The nanobody in this study covered a patch of mostly helical surface on a response regulatory domain-containing protein from an unclassified Loktanella. Small and nonpolar side chains formed the floor of the patch, with two acidic residues and an arginine around it. Every structure and effect on binding described here was computed, so each is a plausible estimate rather than a measurement.

Target sequence: MGHAGRNTRALIVEPDADLGRLWARHLEHLDIDVVLTATAPAAVTALEAGGFDVIVINLEQDNGSALAVADVASLRHPRANVVFVTSGRFFSDGSIFAFSGNARMMVQSTTPPDDLAQIVRHYGSGVSPADAVPQSPAKD

Starting nanobody: QVQLQESGGGLVQAGGSLRLSCAVSGITFSEAHLYWYRQAPGKQRELVAIISPEGSPTYADSAKGRFTISRDNTKNTVYLQMDNLKPEDTAVYYCNALSENILYWGQGTQVTVSS

Structure prediction before any mutation:
Amino acid sequence: MGHAGRNTRALIVEPDADLGRLWARHLEHLDIDVVLTATAPAAVTALEAGGFDVIVINLEQDNGSALAVADVASLRHPRANVVFVTSGRFFSDGSIFAFSGNARMMVQSTTPPDDLAQIVRHYGSGVSPADAVPQSPAKD
Amino acid sequence: QVQLQESGGGLVQAGGSLRLSCAVSGITFSEAHLYWYRQAPGKQRELVAIISPEGSPTYADSAKGRFTISRDNTKNTVYLQMDNLKPEDTAVYYCNALSENILYWGQGTQVTVSS
């Protein structure tokens, strides 16, 4: 299983498991490796382990938890791009871009999955994945 | 009922040190990620440091080498040791806790660094 070649790696933070799996399937069709998480703490834990080129965050977590994930992404993966997904009006005025330097795009949750997958591929291809991941020694 | 209570702010001369504390109740502290943010007047809020439940810290570039985040799970308290303070560090500092998919905010403590 361990090839030296590297697919784009995406983190998806999506509380709705069916929607998250739908997005993951479309991304995997584009040869993107997907880590799917349902909660902000799980996403932060995944970000601490490293290795992402693009991070997709559903803002339906509201109350600031999505921003906490984005802030960790900014610190641990400074070259990874963040794509926000929303079904509502939170941060629709663009204020989320003021909170996260990695934020590149906000899309509606009704965006067709193929369109979302192309957006994620685009933002996952523009940054070197190795520069955003803390160096870990090889496991013994 | 979740409460985050910051303390330790104040006025300090440039080059000095302060230690901020944040006592947290109402969550499972040992499982939470703890954060320090700051916001200077007229500026955007900025993440300063994070500490994982396991005690692993991550710092913003502005804090590296000068600030140290730590946690004491027996006291449910997160700390920010700030050394070699500069006037640019003047801000309200907020403690945050991420627990059960909610980000909880403290009320903030003022840090003022005079030249």

Residues are numbered sequentially along each chain, not by an antibody scheme. In the starting model, the binder's CDR3 lay across the target's T39, A40, P41, G64, S65 and A68. CDR1 reached the target's V44, E48, A68 and V72, CDR2 met V72, L75 and R76, and the framework contacted D71, L75, A98 and F99. Each mutant was made from the current lead, initially this design, and compared with it. All swaps were in the binder.

## Mutant 1: Y35R and S52N

With Y35R in CDR1 and S52N in CDR2, the modelled interface deteriorated. Y35 had rested on the target's nonpolar A68 and V72, whereas arginine formed a salt bridge with D71 and lay against F99 in a different pose. N52 lost serine's faint contact with the target's E48. The new charge pair apparently did not repay the lost packing, though the swaps' effects could not be separated.

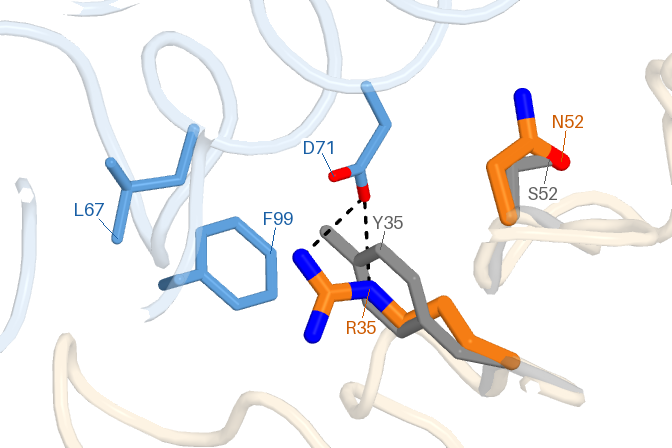
Y35R and S52N near the target's L67, D71 and F99, with the old binder laid onto the new pose, old side chains gray, new ones orange and target residues blue. The close-ups each come from a single predicted structure, whose polar contacts are dashed; a bond that most other predictions lack is treated as absent in the text.

## Mutant 2: H33Y and Y59F

Combining H33Y in CDR1 with Y59F in CDR2 was predicted to weaken binding. H33 had packed against the target's V44 and hydrogen-bonded to E48. The binder docked differently, with Y33 on the target's S65 and A68, while residue 59 only grazed L75 before and after. Losing the histidine's contacts was a plausible cause, but was not isolated.

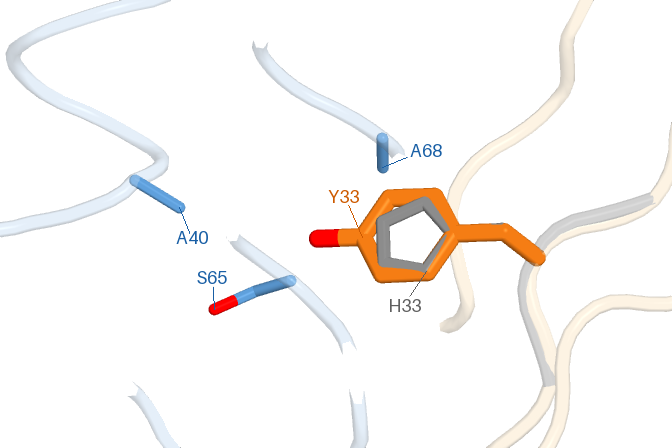
H33Y with the target's A40, S65 and A68, the old binder laid onto the new pose.

## Mutant 3: N101W

N101W in CDR3 left the modelled interface about as good as before. Tryptophan gave up asparagine's hydrogen bond to the backbone of the target's A40, but spread over P15, A38 and T39 and kept the backbone bond to S65. The binder's L103 also gained a backbone-to-backbone bond with the target's N63. Gains and losses seemed to cancel, and the swap was not kept.

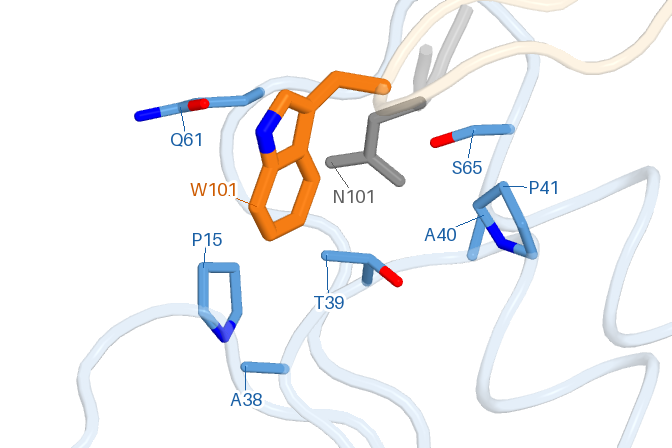
N101W beside the target's P15, A38, T39, A40 and S65.

## Mutant 4: L103F

The CDR3 swap L103F was predicted to strengthen binding. Leucine had covered the target's G64 and A68, and phenylalanine reached S65 as well. Such small residues leave the backbone exposed, offering a surface that probably suited a flat ring. This mutant became the current lead.

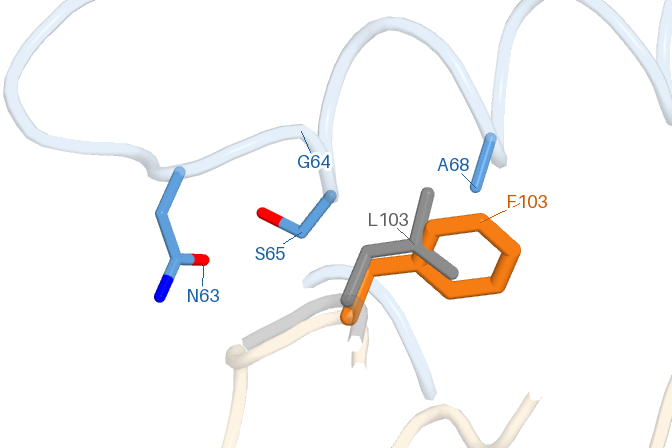
L103F against the target's N63, G64, S65 and A68.

## Mutant 5: I50W

The modelled interface deteriorated with I50W in CDR2. Isoleucine had only brushed the target's E48, V72 and L75 in the current lead, while tryptophan hydrogen-bonded to E48 and packed against V72, L75 and R76. However, the binder's Y35 lost contact with the target's A68, and its T58 with L75. The bulky ring seems to have gained contacts at its neighbors' expense.

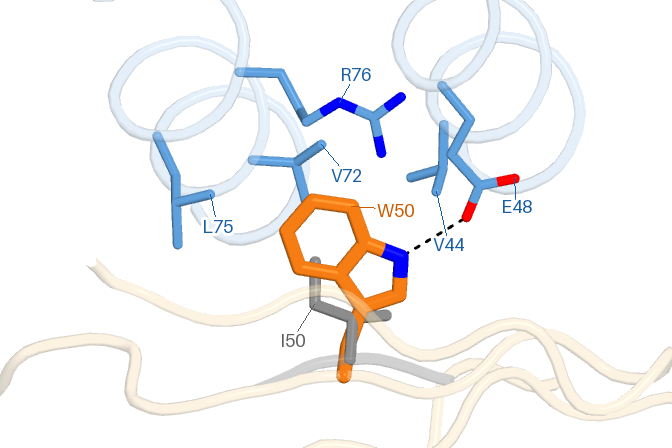
I50W among the target's V44, E48, V72, L75 and R76.

## Mutant 6: L98M and F103N

Two CDR3 swaps, L98M and F103N, were together predicted to weaken binding greatly. L98 had sat on the target's A40, P41 and V44, and F103 on G64, S65 and A68. The mutant could not be placed reliably. Exchanging a branched side chain for a flexible one, and a ring for a small amide, may have loosened both nonpolar footholds.

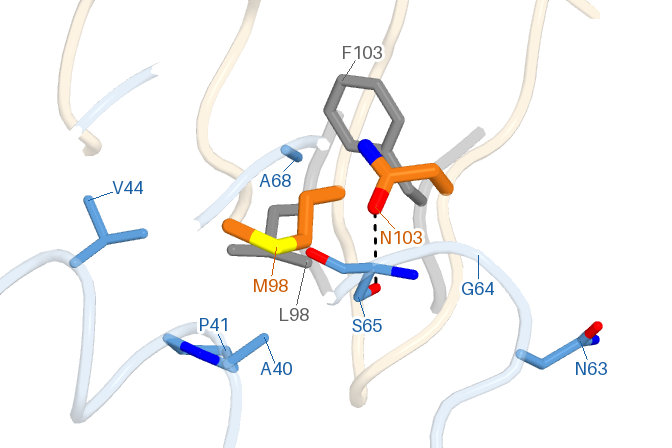
L98M and F103N with the target's A40, P41, V44, G64, S65 and A68.

## Mutant 7: T58R

T58R alone, in CDR2, made the modelled interface deteriorate sharply. Threonine had fitted against the target's L75 and R76, but with arginine no dependable arrangement emerged. A long, positive side chain beside R76 could have brought both crowding and repulsion.

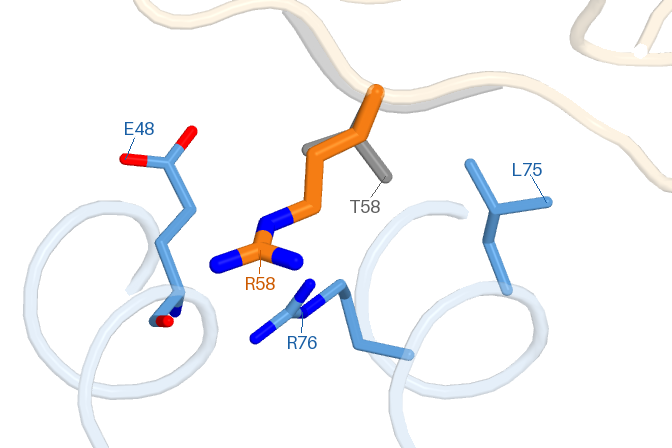
T58R, laid onto the earlier design's pose, near the target's E48, L75 and R76.

## Mutant 8: N101V

Weaker binding was predicted for N101V in CDR3. Asparagine had packed against the target's T39 and hydrogen-bonded to the A40 backbone, whereas valine merely skimmed N63 and S65. Its side chain cannot form that bond and presumably lacked the area with which tryptophan had compensated.

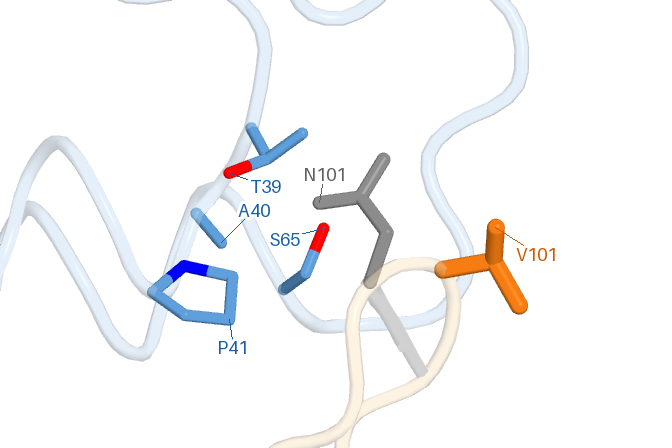
N101V beside the target's T39, A40, P41 and S65.

## Mutant 9: S52R and L98I

When S52R in CDR2 was paired with L98I in CDR3, the modelled interface deteriorated severely. S52 had hardly reached the target's E48, while L98 had covered A40, P41 and V44. No convincing docking remained. Either arginine's bulk or isoleucine's branching close to the backbone might have spoiled the fit.

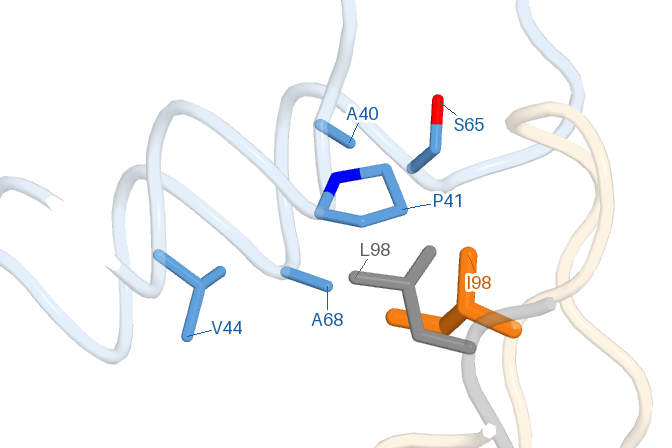
L98I, laid onto the earlier design's pose, with the target's A40, P41, V44, S65 and A68.

## Mutant 10: I50L and I102T

With I50L in CDR2 and I102T in CDR3, the modelled interface improved. Leucine settled onto the target's V72, which isoleucine had only brushed, while threonine made lighter contact with N63 than I102 had. A better nonpolar fit at V72 was a plausible explanation, but neither swap was tested alone. Both were carried into the current lead.

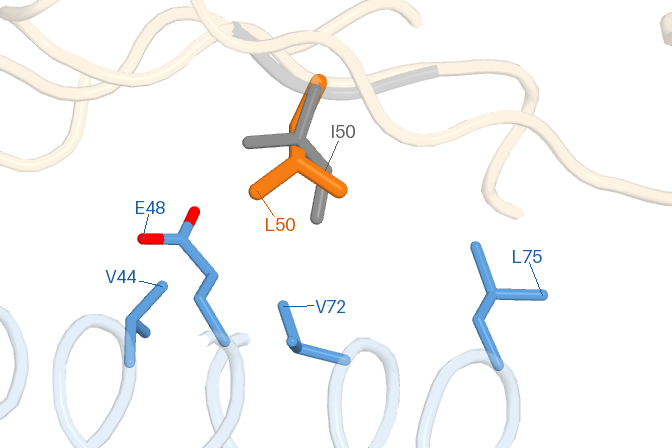
I50L among the target's V44, E48, V72 and L75.

## Mutant 11: H33W

H33W in CDR1 was predicted to weaken binding. Tryptophan stayed on the target's V44 but lost histidine's hydrogen bond to E48. The pose shifted, and the binder's T58 traded its hydrogen bond to the target's R76 for one to E48. In these surroundings, the larger ring apparently found no extra packing to offset the change.

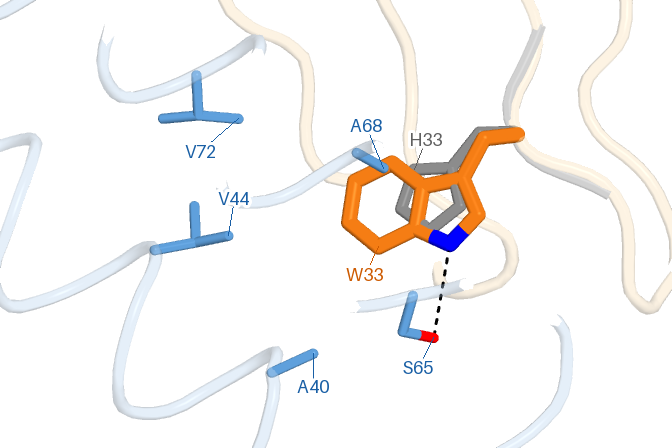
H33W with the target's A40, V44, S65, A68 and V72, the old binder laid onto the new pose.

## Mutant 12: T58D and N101S

Much weaker binding was predicted for T58D in CDR2 together with N101S in CDR3. T58 had packed against the target's L75 and R76 and hydrogen-bonded to R76, while N101 had bonded to A40 and S65. Although aspartate could in principle pair with R76, the binder found no well-defined position. Losing threonine's methyl group or asparagine's reach could each have contributed.

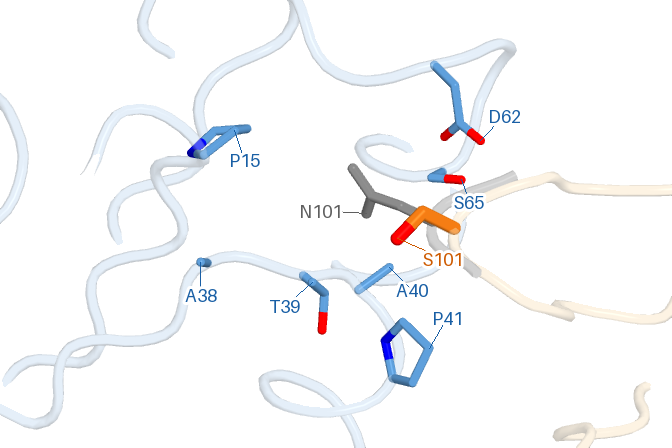
N101S near the target's T39, A40, P41, D62 and S65.

## Mutant 13: Y35K and F103Y

The modelled interface deteriorated greatly with Y35K in CDR1 and F103Y in CDR3. In a different pose, lysine abandoned tyrosine's packing on the target's A68 and V72 for a salt bridge with D71, and Y103 left G64 and A68 for L67. As in mutant 1, a positive charge at position 35 may have drawn the binder away from its nonpolar contacts.

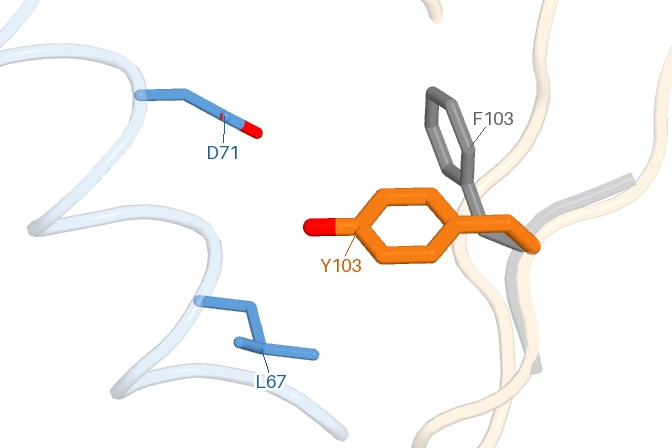
F103Y with the target's L67 and D71, the old binder laid onto the new pose.

## Mutant 14: T58A and F103Y

T58A in CDR2, combined with F103Y in CDR3, was predicted to weaken binding substantially. Alanine still touched the target's L75 and R76 but could not hydrogen-bond to R76. Y103 kept G64 and A68 and added a hydrogen bond to D71. Elsewhere, the binder's L50 gained contact with the target's L75, and its H33 lost the bond to E48. These modest changes did not readily explain so large a decline.

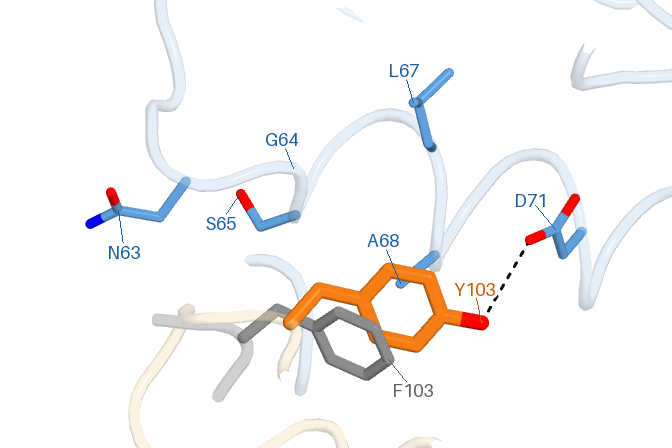
F103Y against the target's G64, S65, L67, A68 and D71.

## Mutant 15: T58Y and T102Q

After T58Y in CDR2 and T102Q in CDR3, the modelled interface deteriorated steeply. T58 had nestled against the target's L75 and R76, while T102 had scarcely met N63. The mutant's placement was uncertain. Crowding by tyrosine was a reasonable suspect, though glutamine could not be excluded.

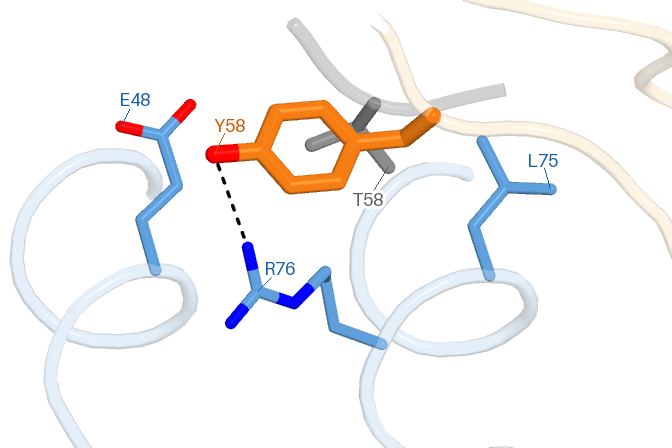
T58Y near the target's E48, L75 and R76.

## Mutant 16: S52K and T102L

The pair S52K in CDR2 and T102L in CDR3 was predicted to weaken binding severely. The old side chains had made only glancing contacts, with the target's E48 and N63 respectively, yet no trustworthy complex emerged. Those contacts did not explain the result, although a long, positive residue at position 52 had also featured in mutant 9.

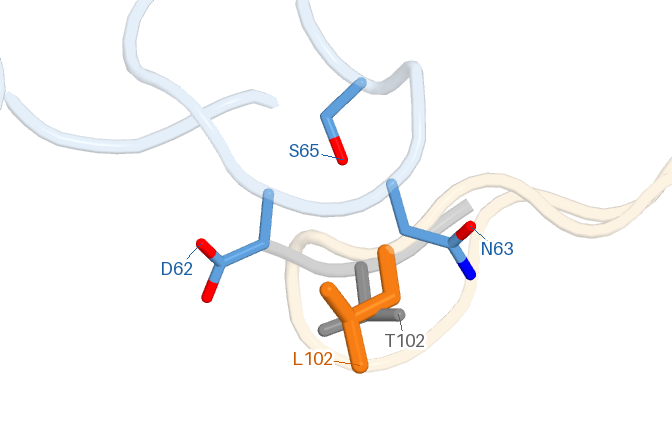
T102L beside the target's D62, N63 and S65.

## Mutant 17: H33W and Y35M

With H33W and Y35M together in CDR1, the modelled interface improved. Tryptophan lost histidine's hydrogen bond but lay across the target's P41, V44, T45 and E48. Methionine only grazed V72, where tyrosine had covered A68 and V72. The binder's T58 gave up the target's L75 and its bond to R76, instead packing against and hydrogen-bonding to E48.

Only Y35M distinguished this design from mutant 11, so the slimmer, flexible methionine probably allowed the tryptophan to settle onto the helix. This pair passed into the current lead.

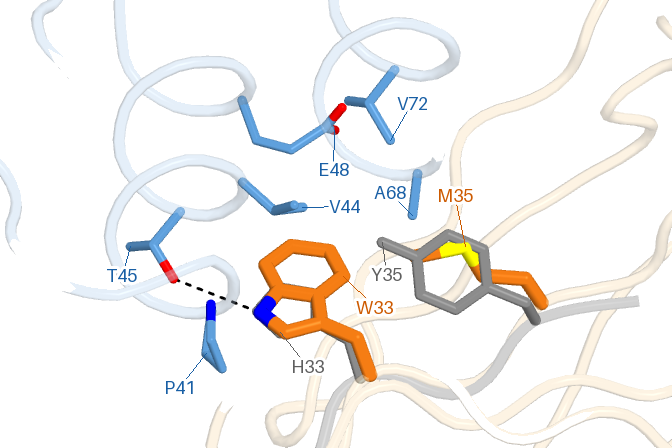
H33W and Y35M with the target's P41, V44, T45, E48, A68 and V72.

## Mutant 18: T58N and L98F

A large loss of binding was predicted for T58N in CDR2 with L98F in CDR3. T58 had engaged the target's E48 and R76, and L98 had covered A40, P41 and S65. The mutant had no reliable binding mode. Asparagine may have missed threonine's bonding geometry, or phenylalanine may have been too large for leucine's place.

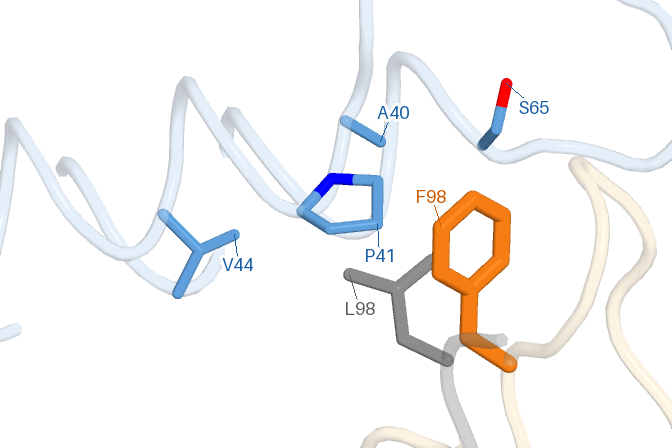
L98F near the target's A40, P41, V44 and S65.

## What the target favored

The best design overall was mutant 17, carrying H33W, Y35M, I50L, I102T and L103F. Its modelled interface was confidently placed and greatly improved over the start.

Final nanobody: QVQLQESGGGLVQAGGSLRLSCAVSGITFSEAWLMWYRQAPGKQRELVALISPEGSPTYADSAKGRFTISRDNTKNTVYLQMDNLKPEDTAVYYCNALSENTFYWGQGTQVTVSS

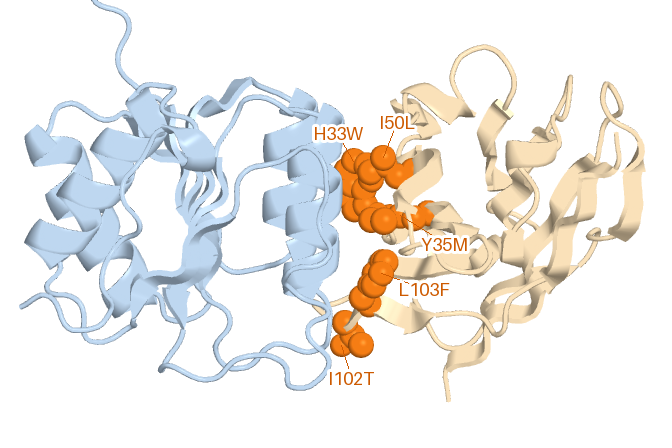
The whole final complex, with the target pale blue, the binder pale orange and side chains that differ from the start as orange spheres.

The predictions favored closely fitted nonpolar side chains on the binder: phenylalanine at 103 over the target's G64 and A68, leucine at 98 on A40 and P41, and leucine at 50 on V72. Tryptophan at 33, spanning the target's P41 to E48, was favored with methionine at 35 but not with tyrosine.

Polar contacts completed the modelled interface. The binder's T58 bonded to the target's E48 and packed against R76, and its N101 bonded to A40 and S65, with tryptophan a tolerated alternative in the starting design. In the framework, which was never varied, Y37 bonded to the target's D71, L47 covered D71, V72 and L75, and Q44 met A98.

The predictions disfavored tryptophan at binder position 50, arginine at 58 and valine at 101. They also went against every mutant that placed a positive charge at 35 or 52, or replaced T58, L98 or F103, although most of that evidence came from paired swaps. An added salt bridge or hydrogen bond was no advantage in itself when the surrounding fit was disturbed.